User: What surface does this nanobody cover on its target, a helix-turn-helix type 11 domain-containing protein?

Target: MTDLEKRLLRLLKVGKENATPTAELAGLLNIDIRTIRNLVRSLRLKHGVAIIGERGTSAKGLYIPANDTERLEGVRALDNQVNEERKTITALLNADLREFRRVLDGR

Starting nanobody: QWQLVESGGGLVQAGGSLRLSCTASGFTVSKALMGWYRQTAGNEREWVAFINVMGSTSYADSVKGRFTISRDNAKNTVYLQMNSLKPEDTAVYYCAAREGWDDGRSWGQGTPVTVSS

Structure prediction before any mutation:
Amino acid sequence: MTDLEKRLLRLLKVGKENATPTAELAGLLNIDIRTIRNLVRSLRLKHGVAIIGERGTSAKGLYIPANDTERLEGVRALDNQVNEERKTITALLNADLREFRRVLDGR
Amino acid sequence: QWQLVESGGGLVQAGGSLRLSCTASGFTVSKALMGWYRQTAGNEREWVAFINVMGSTSYADSVKGRFTISRDNAKNTVYLQMNSLKPEDTAVYYCAAREGWDDGRSWGQGTPVTVSS
């Protein structure tokens, strides 16, 4: 685990009510939000840390789930996000390549 | 004791501008993550903007390009310049400060902003 991953993990709190905005974490660590997302991905996938929140959820940031209810809420939110991405892929595969010209013409 | 006092709120027409101020005592604003949150009735506070110890700024998507956070270290004060205001910006605006991982946020008492259509 890198030093930056350890520092991020120490800033996270347990429980949805203690969620910390990604921008706050980025500010405290003096790194950009993209780097925070990469660190969260690494903590989840390489180190098995349950981190819930922010994208695709009603949470106001990132937190460590306090119980299985919070874990399941976070998993459901991510699953919904994946389903929305699948809709986008389907729409692109089915798109009529001539449609952009009709939209640009306003007709 | 850390204290934050907001000022500069009020009533303004849509498209107008306001500048909020947050003056700190008990600590130095340049040594903390300083920021603004806002809250509408019946909702939880939402993040608006931060300025960190290094001077880097960040903004919520809903205000990006319209709001600017800044810091005057001589006055120990943080500002939120709010331009192109919309009715959905109507809220009580809270200044917030956080220095380390073991501390919670310190909050001011808030300054109300009303944007009329």

Model: It covers parts of two helices and the loops beside them. Numbering sequentially along each chain, binder Y37, R98 and R105 converge on target E24. Binder L33, W47, F50, N52 and M54 line the target's stretch from P21 to N30, and binder W101 rests on target R10 and L11. All structures and outcomes here are computed, and no experiment supports any statement about binding.

User: What does S58F do?

Model: S58F comes out ahead in the prediction and becomes the incumbent, the design that further edits build on. In CDR2, serine only grazes target A23, whereas phenylalanine lies against target A26 and G27. Such small residues probably leave room for a ring to settle on the helix.

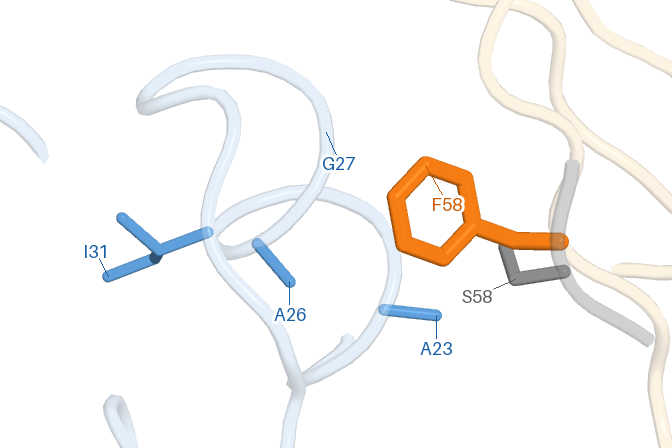
S58F beside target A23, A26, G27 and I31, with the old side chain gray, the new one orange and target residues blue. Dashes in these pictures mark polar contacts in a single prediction; the text goes by what most predictions agree on, which may be fewer bonds.

User: What about F50W?

Model: F50W is expected to be a much weaker binder and is dropped. This CDR2 phenylalanine sits against target A23 and E24. The mutant has no reliable placement, so it is only an inference that tryptophan is too bulky here.

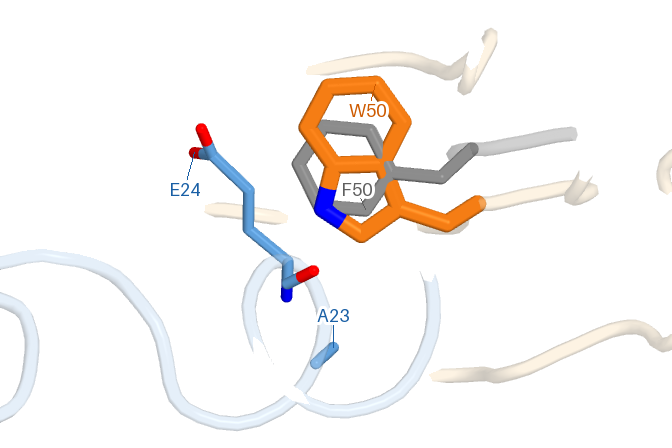
F50W with target A23 and E24.

User: And L33I?

Model: L33I falls far behind the incumbent in the prediction. The binder's CDR1 leucine touches target E24, G27 and L28, and with isoleucine the complex becomes uncertain. Both are hydrophobic and equal in size, which suggests that the position of the branch matters.

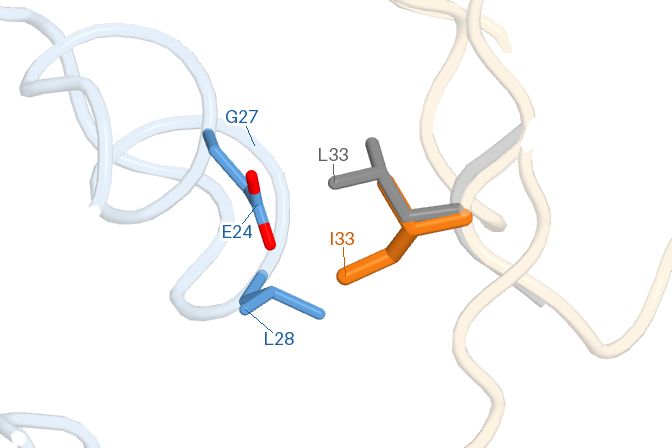
L33I overlaid on the earlier pose, with target E24, G27 and L28.

User: How do E99S and D102Q fare together?

Model: E99S with D102Q is computed to be favorable, and both CDR3 edits join the incumbent. Neither original residue holds a steady contact; S99 now brushes target L28, while Q102 stays free. Elsewhere, the backbone of binder D103 gains a hydrogen bond to target K13, and binder W101 leaves target L11. Shedding two negative charges may let the loop settle differently, but neither edit can be credited alone.

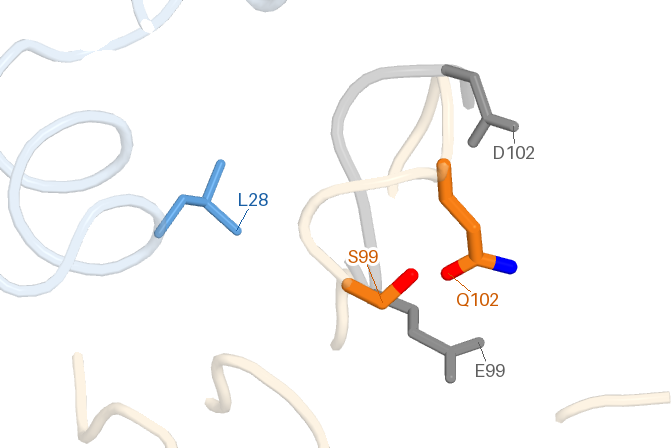
E99S and D102Q with target L28.

User: What happens with M54N and F58N?

Model: The M54N and F58N pair is expected to hurt greatly, so the incumbent stays. Position 54 trades packing against target N30 for a hydrogen bond to it, and N58 touches target A23 instead of A26 and G27. Binder N52 also loses its bond to the backbone of target G27. Reduced hydrophobic cover from CDR2 is a plausible cause, though each edit's share is unknown.

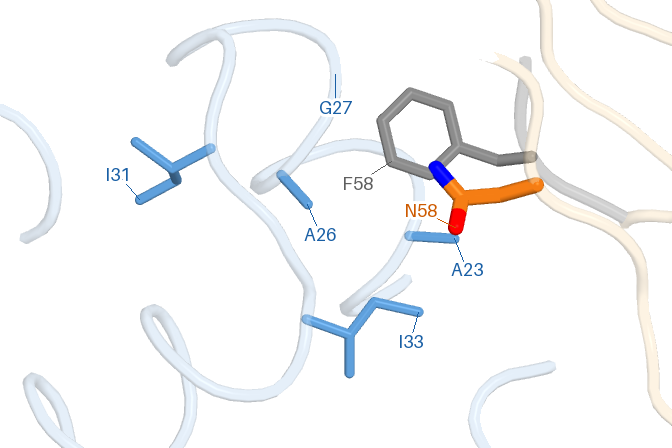
F58N with target A23, A26, G27, I31 and I33.

User: And N52V?

Model: N52V is computed to be strongly unfavorable. The CDR2 asparagine rests on target G27 and hydrogen bonds to its backbone and to target N30. The valine mutant yields no dependable complex, leaving open whether lost polarity or the branched shape is responsible.

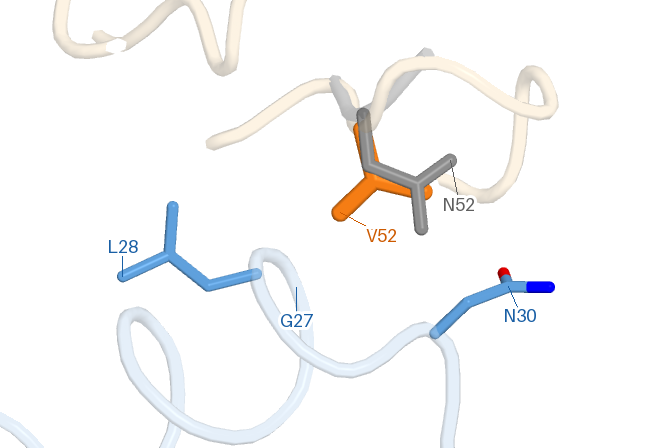
N52V overlaid on the earlier pose, with target G27, L28 and N30.

User: What does G100Y do?

Model: G100Y is expected to give a stronger binder and is carried forward. Glycine in this CDR3 position only skims target L11 and L28. Tyrosine nestles against target R7, R10, L11 and L29, hydrogen bonds to the backbone of R7, and bonds through its own backbone to R10. Its ring appears to fill a largely nonpolar space between the helices.

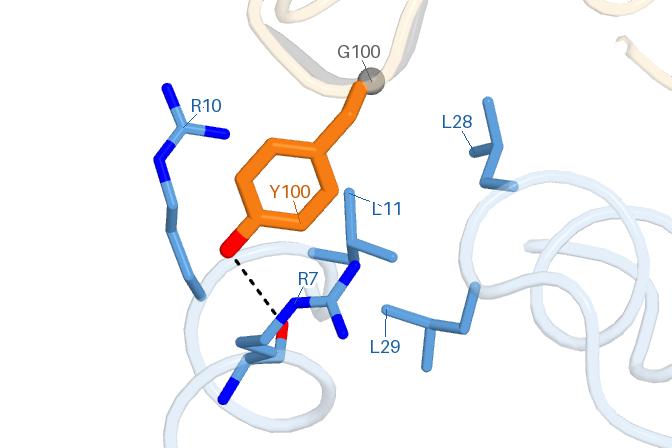
G100Y with target R7, R10, L11, L28 and L29.

User: How about F58I?

Model: F58I comes out about level in the prediction, so F58 stays. The ring, now covering target A23, A26 and G27, gives way to an isoleucine against target A23 and I33. Either hydrophobic side chain seems to serve. Binder N52 loses both hydrogen bonds here, so those bonds alone may not explain the N52V result.

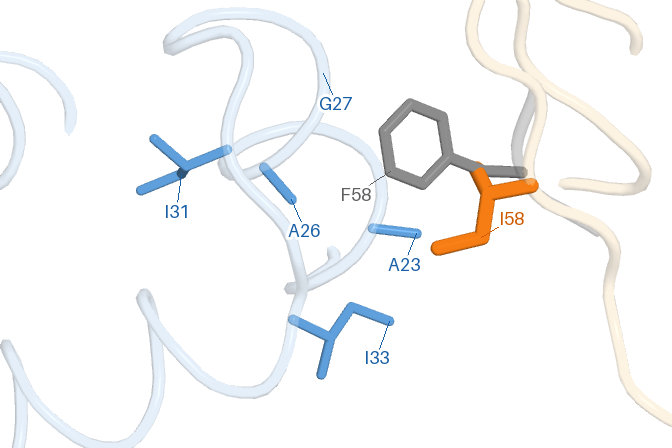
F58I with target A23, A26, G27, I31 and I33.

User: And R105Y?

Model: R105Y is expected to hurt badly. The CDR3 arginine forms a salt bridge with target E24. Tyrosine still lies against that glutamate and hydrogen bonds to it, so the missing positive charge is the likely cost.

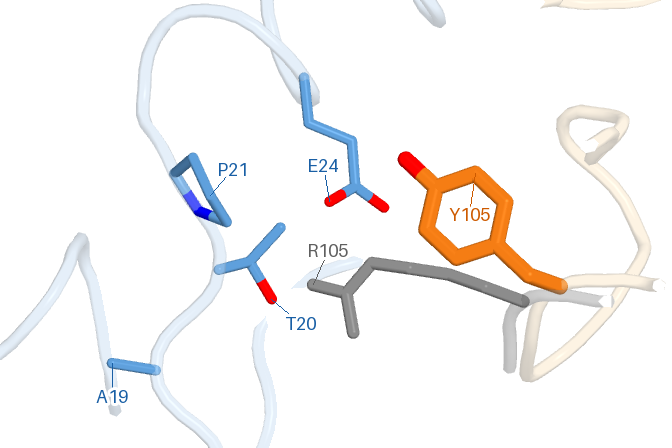
R105Y with target A19, T20, P21 and E24.

User: What comes of S99D?

Model: S99D is computed to be roughly neutral and is not kept. Either residue only brushes target L28, which may explain the tolerance. Binder R98 gains packing against target E24 and loses its closeness to the positive target K13, with no evident net benefit.

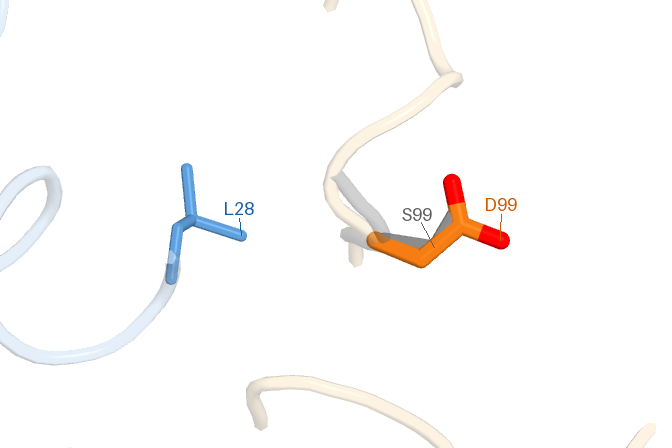
S99D with target L28.

User: What about R98N?

Model: The prediction puts R98N far behind the incumbent. Asparagine keeps this CDR3 position against target L28 and removes a like charge near target K13, but the salt bridge to target E24 becomes a hydrogen bond. Binder Y100 and D103 also lose their respective bonds to target R7 and K13. The arginine may both pair with the acid and hold the loop in place.

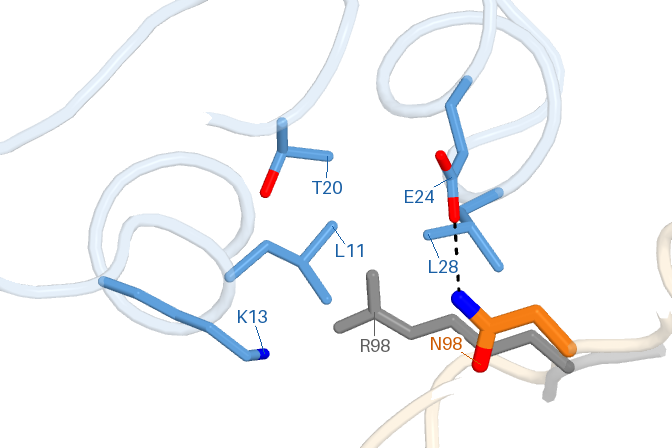
R98N with target L11, K13, T20, E24 and L28.

User: And D103P?

Model: D103P is expected to make little difference, and the incumbent stands. The hydrogen bond to target K13 comes from the CDR3 backbone and persists with proline, so the side chain seems to matter little.

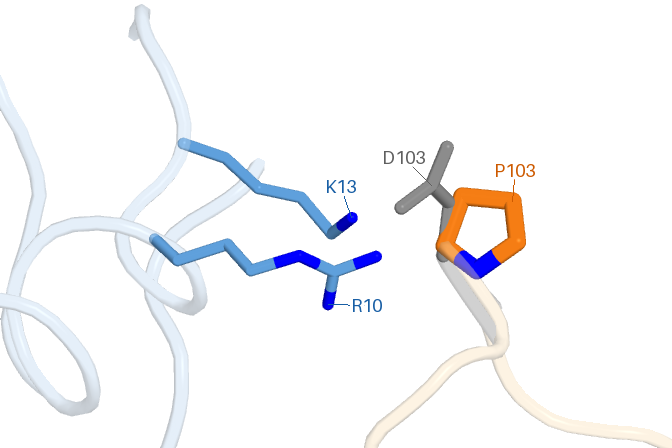
D103P with target R10 and K13.

User: How does the mutant with F50H and Y100F do?

Model: Together, F50H and Y100F are computed to be highly unfavorable. H50 still touches target A23 and E24 and adds a hydrogen bond to the A23 backbone, but F100 retains only target L11. Binder Y37 loses its bond to target E24, and binder W47 and N52 stop packing against target P21 and G27. New contacts from binder S56 to target N30 and binder R98 to target E24 apparently cannot compensate. Both patches shift, so neither edit takes sole blame.

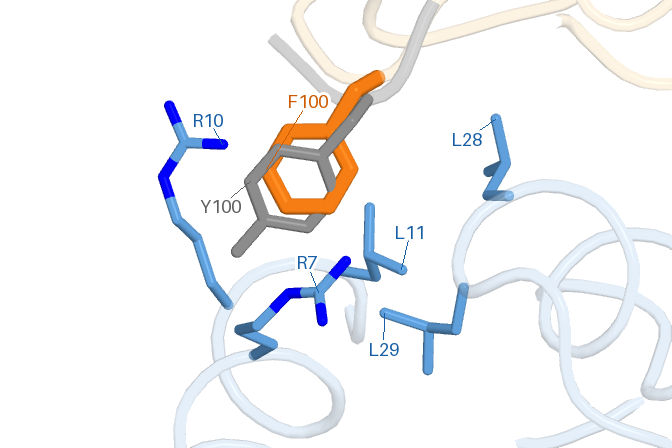
Y100F with target R7, R10, L11, L28 and L29.

User: What about Y100A with R105F?

Model: A far weaker binder is expected from Y100A with R105F, and its placement is uncertain. Alanine lacks the ring that spans target R7, R10, L11 and L29, while phenylalanine cannot form a salt bridge with target E24. Either loss could contribute.

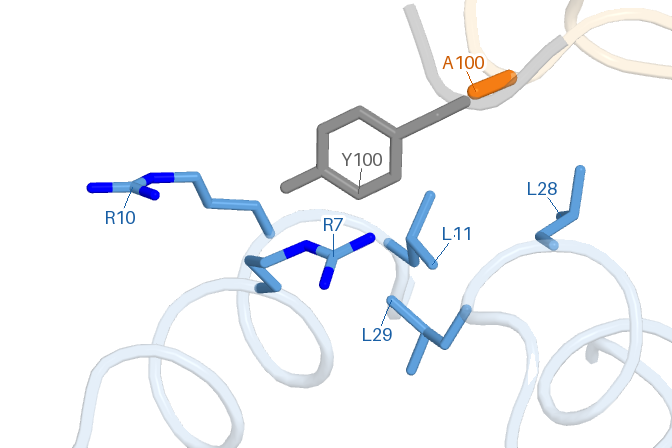
Y100A with target R7, R10, L11, L28 and L29.

User: And R98H?

Model: R98H lands far behind in the prediction, with no trustworthy complex to inspect. Histidine is shorter than arginine and mostly uncharged, so, like asparagine, it probably cannot replace the salt bridge to target E24.

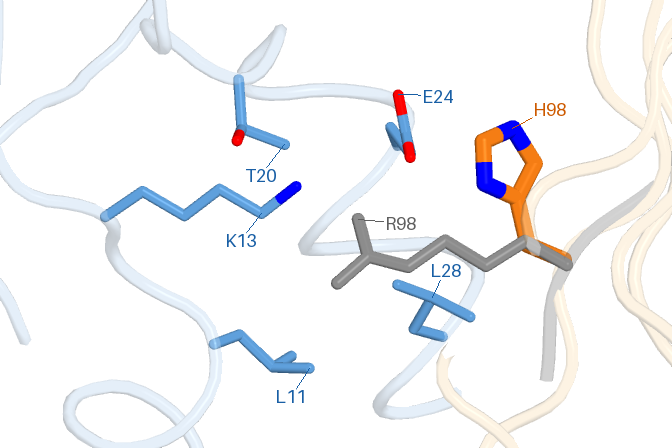
R98H overlaid on the earlier pose, with target L11, K13, T20, E24 and L28.

User: What do R98V and R105H do together?

Model: R98V with R105H is expected to hurt severely. Both arginines that pair with target E24 are gone, and the mutant cannot be placed reliably. This fits a need for positive charge there, without separating the two edits.

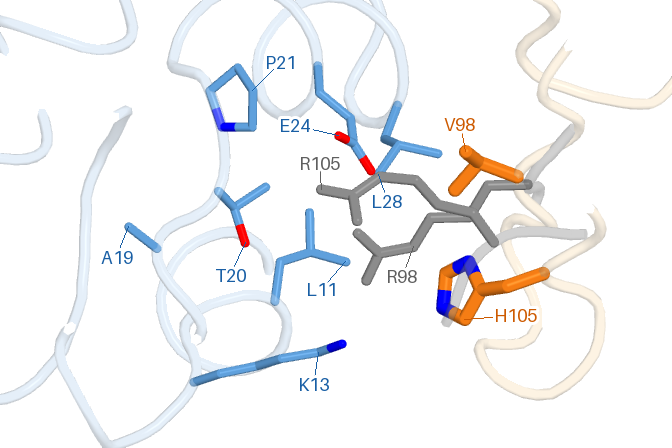
R98V and R105H overlaid on the earlier pose, with target residues including K13, E24 and L28.

User: How about W101Q?

Model: W101Q roughly ties with the incumbent in the prediction and is not adopted. The CDR3 tryptophan leans on target R10 and makes a backbone hydrogen bond to it, while glutamine has no lasting contact. Binder Y100 also loses its hold on R10, suggesting that contacts with this target residue add little.

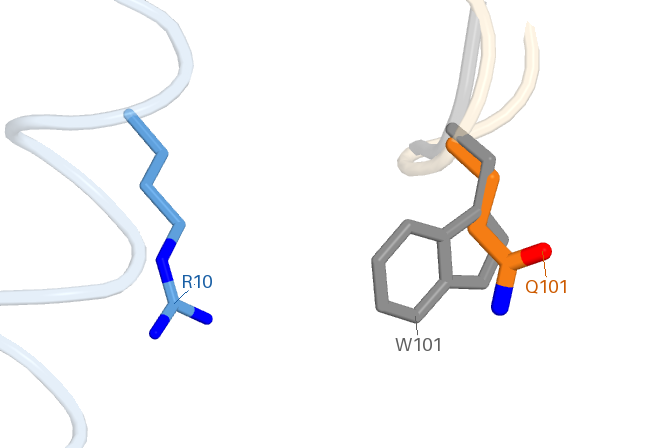
W101Q with target R10.

User: Which design is best overall, and what does this target want?

Model: The incumbent carrying S58F, E99S, G100Y and D102Q comes out far ahead of the start in the prediction, with a confidently modelled interface.

Its sequence: QWQLVESGGGLVQAGGSLRLSCTASGFTVSKALMGWYRQTAGNEREWVAFINVMGSTFYADSVKGRFTISRDNAKNTVYLQMNSLKPEDTAVYYCAARSYWQDGRSWGQGTPVTVSS

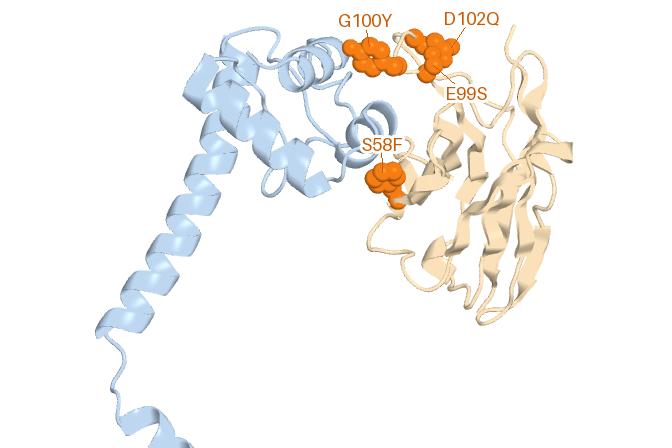
The whole complex, with the target pale blue, the binder pale orange and side chains that differ from the start as orange spheres.

The predictions favor arginines at binder positions 98 and 105, paired with target E24 alongside binder Y37. They favor a hydrophobic side chain at 58, phenylalanine or isoleucine, near target A23, and tyrosine at 100 reaching target R7, L11 and L29. Binder L33, F50 and N52 are best left alone, since even similar replacements at 33 and 50 are predicted to cost heavily. Binder positions 99, 101 and 103 appear more tolerant. What to avoid is removing positive charge beside target E24, enlarging the ring at binder position 50, or making binder positions 54 and 58 polar together, even where a new hydrogen bond results.